# Mutating a minibinder against a Cryptosporangium protein

The target is a DUF4279 domain-containing protein from Cryptosporangium.

Target sequence: MDQPINVTWTQRAYLSFSRQGDHGDPPYTPSQLDEMAFDPDQITELVGLMPTRSWRRGDPSPHRNGAATRNFANWSYELPPQDTPYSEPVLVALLDAVAPVADGIRNACQTLGLQVHMTLVIEAHGYRDEGESIVSSAAISYSTRTIQRLAELGASLDHDQYYDIS

Starting binder: MLPKKARVPISRGRTIEVPSDIDDVVEEYEGIYAEKEKSTDSDGKEYYEVKFYRDSTKYPFAEARLAILDD

Predicted structure:
Amino acid sequence: MDQPINVTWTQRAYLSFSRQGDHGDPPYTPSQLDEMAFDPDQITELVGLMPTRSWRRGDPSPHRNGAATRNFANWSYELPPQDTPYSEPVLVALLDAVAPVADGIRNACQTLGLQVHMTLVIEAHGYRDEGESIVSSAAISYSTRTIQRLAELGASLDHDQYYDIS
Amino acid sequence: MLPKKARVPISRGRTIEVPSDIDDVVEEYEGIYAEKEKSTDSDGKEYYEVKFYRDSTKYPFAEARLAILDD
């Protein structure tokens, strides 16, 4: 009596800042970590947008029952997830949400020496059928205009893709 | 022969390297950490399973099997 379940997708996007400097691959020295640190409240002030998550280097981390501390500062603004195979609308929603503060974002990057990134988290939800895994990738495509909007903001784009088979 | 170090490419052209002697979760890059667990193959030989996670999701984005150095 079982009906086959369909593959589904959950996608979400967030904007974040980092201060990378000229540092290469990890691990980093304490001096390098200090140089990469920033005050997220300065970002909030310059951008005019409240983050959804933020912390400073040295803040408690949830790892090791709170015994660990954050090596890196964070300022991020994340939209609610969407159930969709199409990546472009998810990215466009974030671009639209931050468009009113685009000048503030560019000013924060210039003033504080930051890079700005957009990250799209893509979860493809599949299933097992008679020992086979059934899943489908998201439809990842961006128009020329969307690519231009990222570039005008000065933002890089990261994809963080997962296949969740249950 | 299993490697003694895990090497994992991450965004923006970076690579994380985790040796087999790591005992704990370590944040090697912004919001990325590794968890190590001992496991056993079908021949009874022990190895470390290392999973790499981002803060933002419960799924590992990378996995590695490492040789146990004390062997």

All structures and binding effects here are computed predictions, so experiments might show something different.

## T15I and D24W

Problem: The binder's T15, on strand 2, hydrogen-bonds through its backbone to target D25, while its loop residue D24 grazes target R64. Should we prioritize T15I with D24W when choosing binders to make?

Solution: No, predicted binding falls, and the starting design remains the incumbent, our best so far. The mutant cannot be placed reliably on the target, so contacts cannot tell us which hydrophobic replacement is responsible.

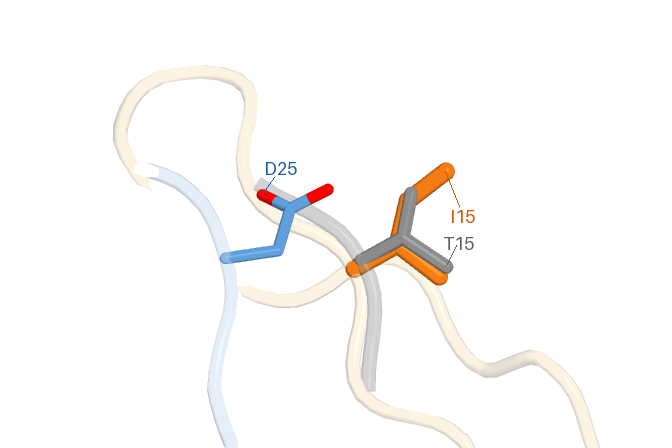
T15I beside target D25, with the old side chain gray, the new one orange and target residues blue. Each close-up shows one of several predicted models, with close polar atoms joined by dashes; the text counts only contacts that most of the models share.

## Y29D and Y59E

Problem: Binder Y29, on strand 3, rests on target P26 and Y28. Binder Y59, in a loop, lies against target E123, Y162 and D164, hydrogen-bonding to the last. Would Y29D and Y59E make the complex more or less stable?

Solution: Less stable, by prediction, and no dependable binding geometry emerges. Two aromatic surfaces are gone, and E59 may be repelled by the target's nearby acids.

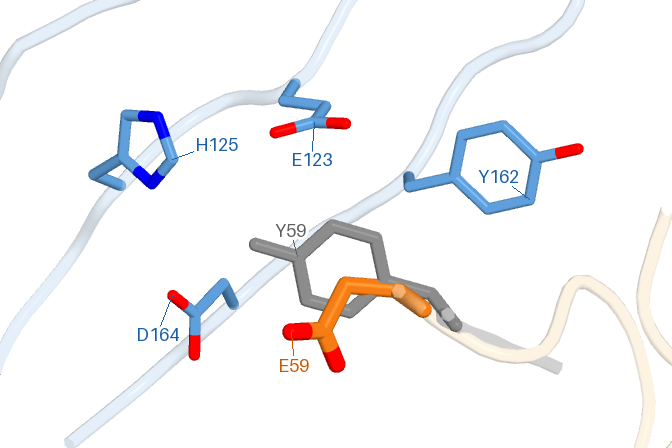
Y59E with target E123, Y162 and D164.

## E27M and T57V

Problem: Binder E27, on strand 3, hydrogen-bonds to target N71 and lies against it and F72. Binder T57, in a loop, meets target Y162. Does the E27M/T57V mutant gain or lose affinity?

Solution: Neither: predicted affinity is about the same, and the incumbent stays. M27 only brushes target N71, while V57 still meets Y162. Packing on target G24, Y28 and H63 also thins, so the contacts do not explain the tie.

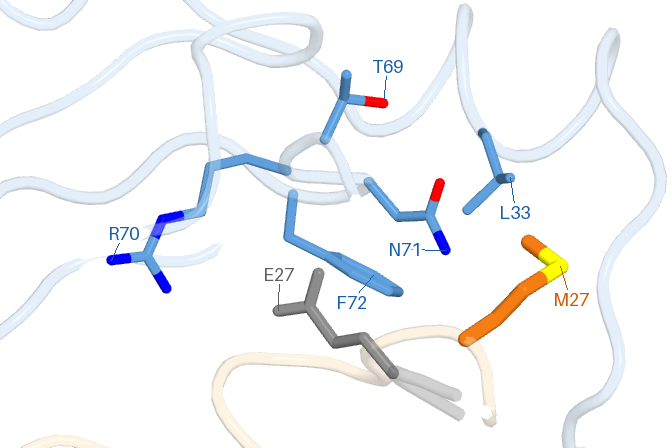
E27M with target R70, N71 and F72.

## R12G and Y29R

Problem: The binder's loop residue R12 forms a salt bridge with target D158 and both touches and hydrogen-bonds to H117. Binder Y29 covers target P26 and Y28. Is R12G with Y29R affinity-enhancing, affinity-reducing or neutral?

Solution: Affinity-reducing in the prediction, which offers no trustworthy pose. Glycine cannot form the salt bridge, and arginine may suit the two target rings less well than tyrosine; either could account for the loss.

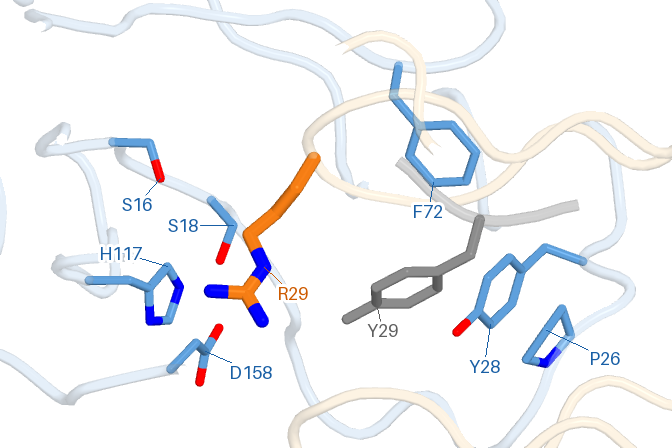
Y29R, laid onto the earlier design's pose, with target P26, Y28 and F72.

## E30P and Y33W

Problem: Binder E30, in a loop, leans on target F72, and binder Y33, on strand 4, leans on target H63. Do E30P and Y33W compromise recognition?

Solution: No, predicted recognition improves greatly, and this mutant becomes the incumbent. P30 keeps the F72 contact, while W33 spreads across target S61, H63, A68 and R70. Binder E27 and S56 add hydrogen bonds to the target's F72 backbone and D160, respectively. The larger indole probably fits this target loop better, and proline offers F72 a nonpolar ring, but their contributions cannot be separated here.

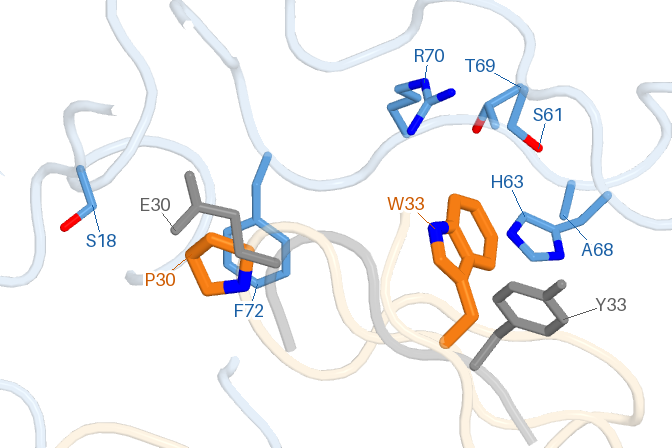
Y33W and E30P with target S61, H63, A68, R70 and F72.

## E27V and P30W

Problem: Binder E27 now hydrogen-bonds to the backbone of target N71 and F72, and binder P30 sits against F72. Is the E27V/P30W mutant a stronger binder than the incumbent?

Solution: No, it is predicted to be far weaker. W30 reaches target Q20 as well as F72, but V27 holds no lasting contact. Valine's side chain cannot hydrogen-bond, and the added aromatic bulk apparently fails to compensate.

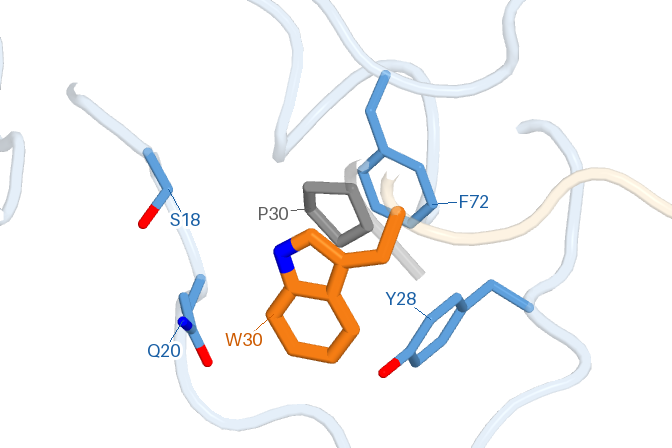
P30W with target Q20, Y28 and F72.

## R12N and P30S

Problem: Binder R12 engages target H117 and D158, while binder P30 meets target F72. Does R12N with P30S deserve priority?

Solution: No, computed binding falls sharply. S30 still meets F72, but N12 scarcely reaches H117 and has no salt bridge. Asparagine probably lacks the length and charge this site favors, and serine may also loosen the loop that proline restrains.

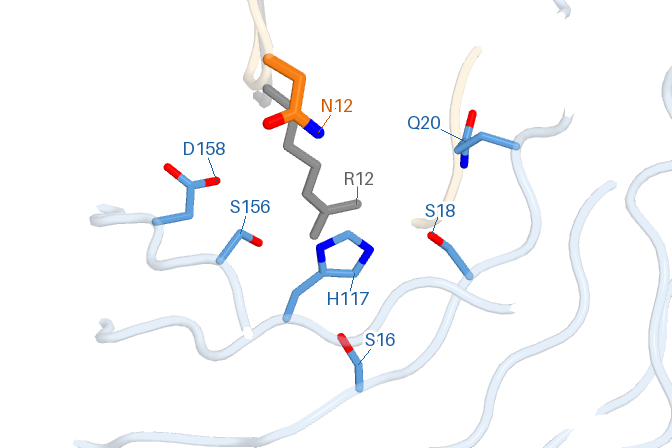
R12N with target H117, S156 and D158.

## E28L and Y59K

Problem: Binder E28, on strand 3, skims target P26, P27, Y28 and F72. Binder Y59 lies against target E123, Y162 and D164. With E28L and Y59K, is the complex more or less stable?

Solution: More stable in the prediction, so both mutations join the incumbent. L28 settles against target P27, and K59 trades the tyrosine's contacts for a salt bridge with D164. Binder E27 also gains a salt bridge to target R70. Both mutations plausibly help, matching a nonpolar side chain to proline and a positive charge to an acid.

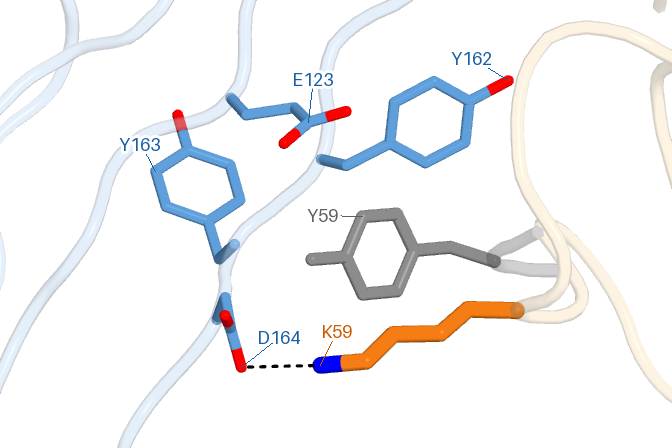
Y59K with target E123, Y162 and D164.

## R14Y and E17F

Problem: On binder strand 2, R14 rests on target G24, and E17 brushes target P26 and P27. Does the R14Y/E17F mutant lose or gain affinity?

Solution: It loses predicted affinity. F17 lies against target D25, while Y14 only grazes Q20. An aspartate is a poor partner for a phenyl ring, and removing a positive charge near it may add to the cost.

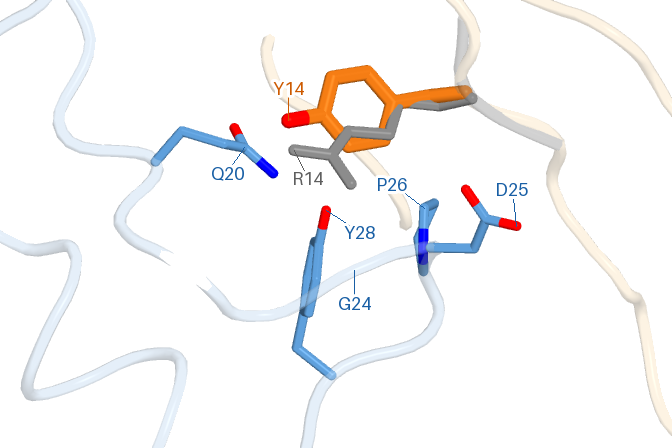
R14Y with target Q20, G24 and D25.

## I10E and L28F

Problem: Binder I10, on strand 1, lightly touches target P26, and binder L28 rests on target P27. How should we classify I10E with L28F: enhancing, reducing or neutral?

Solution: Strongly affinity-reducing, as modelled. E10 finds no steady partner, and F28 shifts to target P26. Binder T15 loses its backbone hydrogen bond to target D25, and binder E27 its salt bridge to target R70. The new charge, the bulkier ring or both may disturb the fit along this target loop.

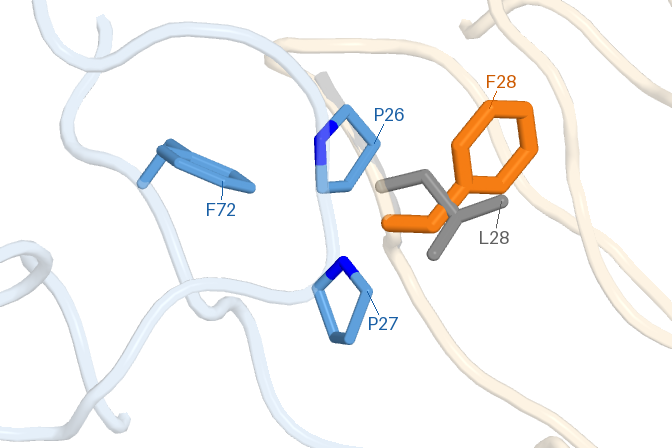
L28F with target P26, P27 and F72.

## E27K and K59R

Problem: Binder E27 pairs with target R70 and hydrogen-bonds to N71 and F72; binder K59 pairs with target D164. Do E27K and K59R compromise recognition?

Solution: Yes, predicted recognition suffers badly, and the mutant has no reliable placement. K59R preserves charge, so the likelier cause is E27K, which would put a positive charge beside target R70, though neither mutation is tested alone.

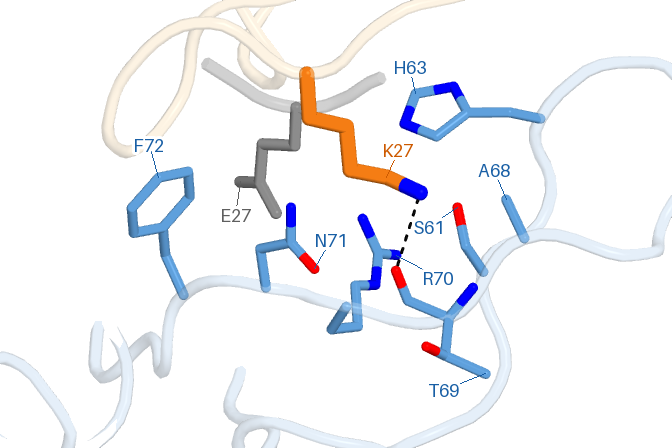
E27K with target R70, N71 and F72.

## T15Y and Y29I

Problem: The backbone of binder T15 bonds to target D25. Binder Y29 contacts target Q20, P26 and Y28, with a hydrogen bond to Q20. Does the T15Y/Y29I mutant bind more strongly than the incumbent?

Solution: No, it is expected to bind more weakly. I29 keeps P26 and Y28 but loses Q20, and Y15 hardly meets D25. Although binder I16 and E17 pick up contacts with D25, the salt bridges of binder R12 and E27 disappear. The lost polar interactions probably outweigh the gains.

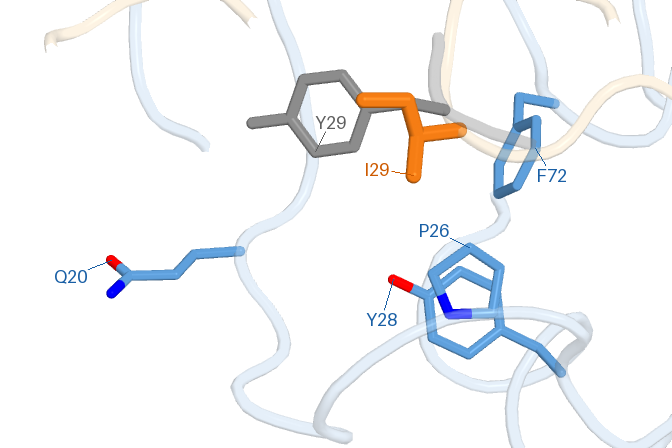
Y29I with target Q20, P26 and Y28.

## R12K and P30D

Problem: Binder R12 hydrogen-bonds to target H117 and pairs with D158, while binder P30 lies on target F72. Should R12K with P30D move up our list?

Solution: No, move it down; predicted binding falls. K12 keeps the salt bridge and touches H117 but loses the hydrogen bond, suggesting that arginine supplies more than charge. D30 still meets F72, though a carboxylate may suit that ring less well than proline does.

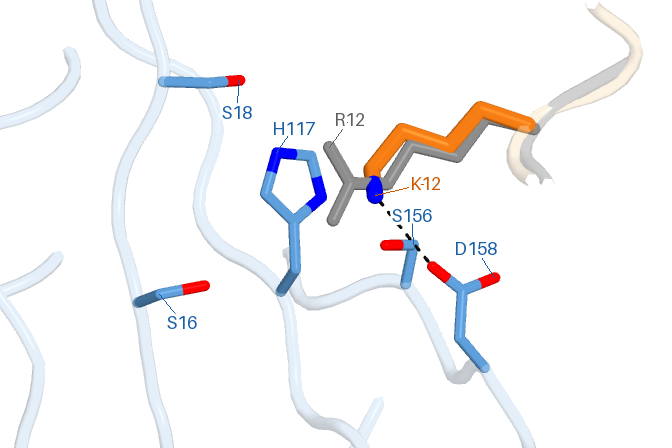
R12K with target H117 and D158.

## R12Y and E27Q

Problem: Binder R12 and E27 form salt bridges with target D158 and R70, respectively. Would R12Y and E27Q leave the complex more or less stable?

Solution: Much less stable, the prediction says. Y12 hydrogen-bonds to target H117 and lies against H117, S156 and D158, while Q27 retains hydrogen bonds to N71. Both salt bridges are gone, however, which suggests that neutral contacts cannot replace charge pairing at one or both sites.

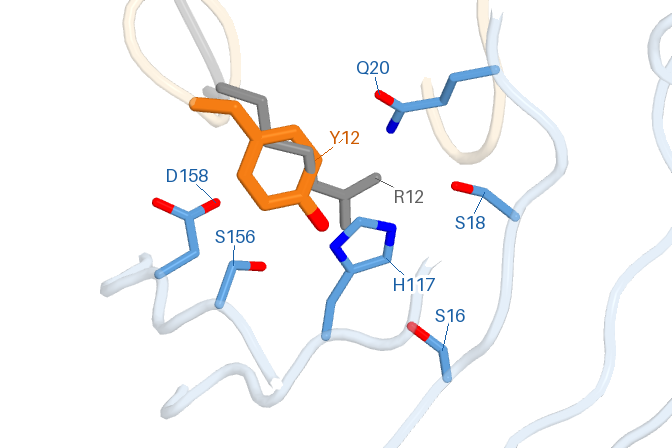
R12Y with target H117, S156 and D158.

## R12H and T15Y

Problem: Binder R12 spans target H117 and D158, and binder T15 makes its backbone bond to target D25. Is affinity gained or lost with R12H and T15Y?

Solution: Predicted affinity is lost. H12 only skims target H117, S156 and D158, and Y15 rests on D25 without the hydrogen bond. Binder S11 gains a hydrogen bond to D158, but that probably cannot make up for a shorter, mostly neutral histidine.

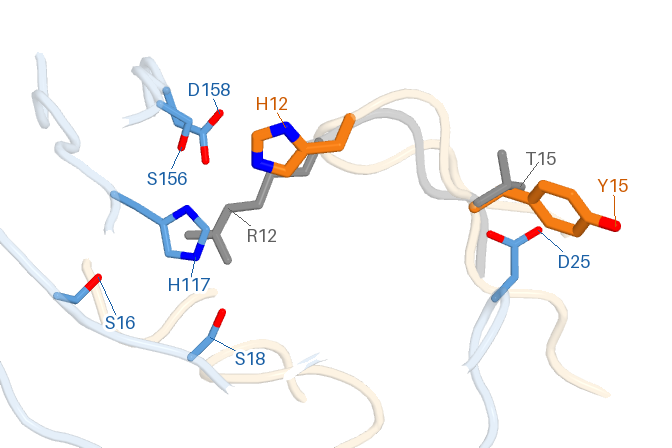
R12H and T15Y with target D25, H117 and D158.

## R12L and V26H

Problem: Binder R12 holds target H117 and D158, whereas binder V26, on strand 3, just grazes target N71. Is R12L with V26H enhancing, reducing or neutral?

Solution: It reduces computed affinity. H26 remains as peripheral as valine, and L12 makes only glancing contact with target H117 and S156. Binder S11 again bonds to D158, but leucine cannot pair with that acid, which is the likelier source of the loss.

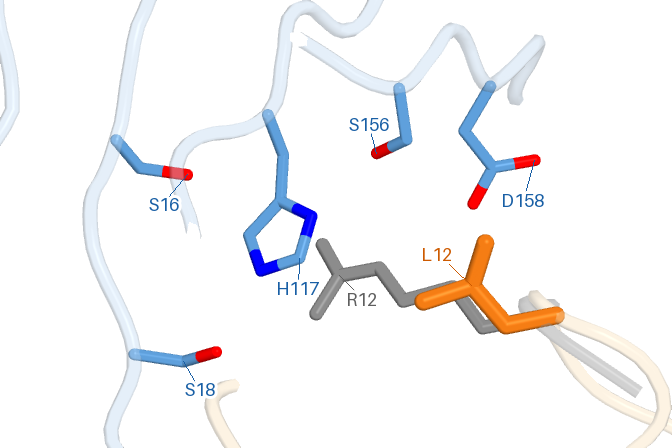
R12L with target H117, S156 and D158.

## I16V and T57S

Problem: Binder I16, on strand 2, sits against target P26, and binder T57 against target Y162. Do I16V and T57S, each one carbon smaller, compromise recognition?

Solution: No, predicted recognition improves, and the incumbent takes both mutations. V16 and S57 keep the same partners. Binder I10 now rests on target P26, binder R14 shifts its packing from target G24 to D25, and binder R12 adds a backbone hydrogen bond to target D158. Smaller side chains may let their neighbors settle closer.

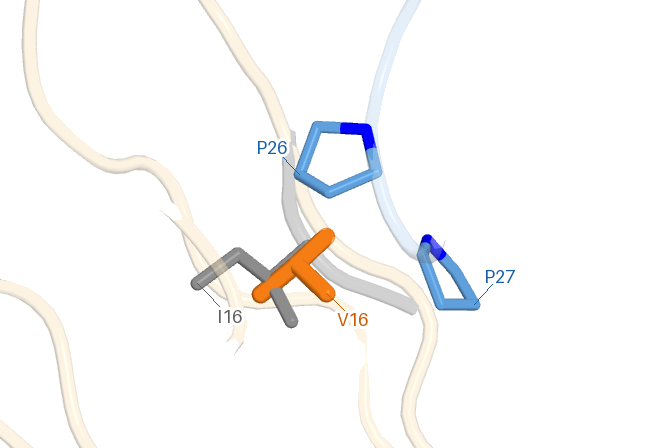
I16V with target P26 and P27.

## V25L and W33Y

Problem: Binder V25, on strand 3, contacts target H63, R64 and A68, and binder W33 covers target S61, H63, A68 and R70. Is the V25L/W33Y mutant stronger than the incumbent?

Solution: No, its modelled binding is far weaker. L25 keeps the same partners, but Y33 packs against H63 alone, with a hydrogen bond to R70. Together with the earlier gain that accompanies Y33W, this points to the indole's broad surface, although crowding by leucine could contribute.

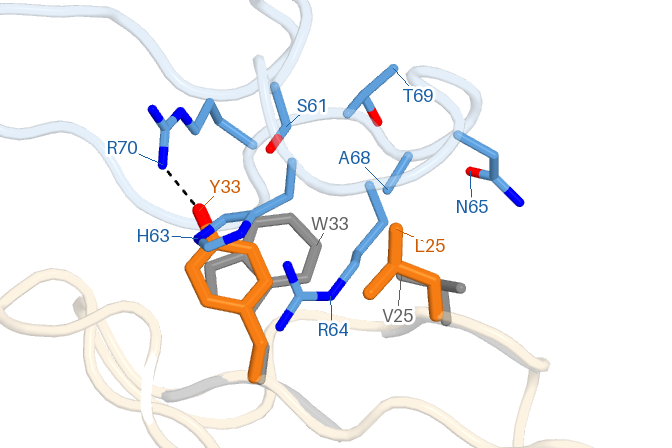
W33Y and V25L with target S61, H63, R64, A68 and R70.

## What this target wants from a binder

The best design carries I16V, E28L, E30P, Y33W, T57S and Y59K. It is predicted to bind far better than the starting design, with a confidently modelled interface.

Final binder: MLPKKARVPISRGRTVEVPSDIDDVVELYPGIWAEKEKSTDSDGKEYYEVKFYRDSSKKPFAEARLAILDD

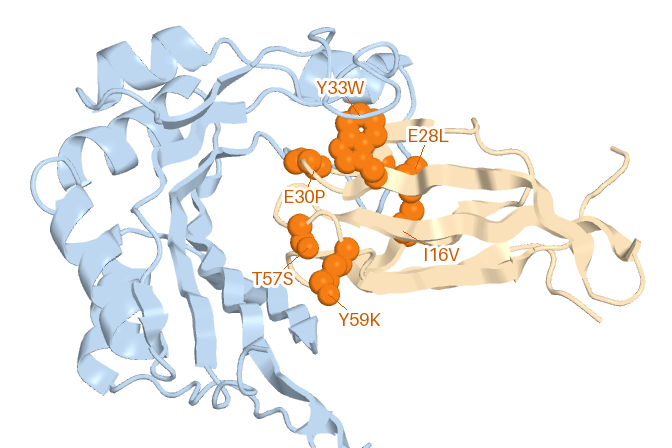
The whole final complex, with the target pale blue, the binder pale orange and side chains that differ from the start as orange spheres.

The predictions favor matched charges across the interface. Binder position 12 prefers arginine, which reaches both target H117 and D158; every mutant replacing it fares worse, even with lysine. Glutamate at 27 suits target R70 and the backbone of N71 and F72, although a methionine mutant ties before that salt bridge appears. Lysine at 59 complements target D164. Binder R54 and D55 pair with target D160 and R70, but no mutation probes them.

For packing, the predictions favor tryptophan at binder position 33, with valine at 25, against the target loop around H63. They also favor proline at 30 against target F72, leucine at 28 near P27, and tyrosine at 29, which covers target P26 and Y28 while hydrogen-bonding to Q20. Small side chains suffice at 16 and 57, and binder R14 and the backbone of T15 hold target D25.

The predictions argue against removing or reversing the paired charges, introducing acids at binder positions 10, 29, 30 or 59, and adding aromatic bulk at 14, 15, 17, 28 or 30. Because every mutant changes two residues, each preference for a single position remains an inference.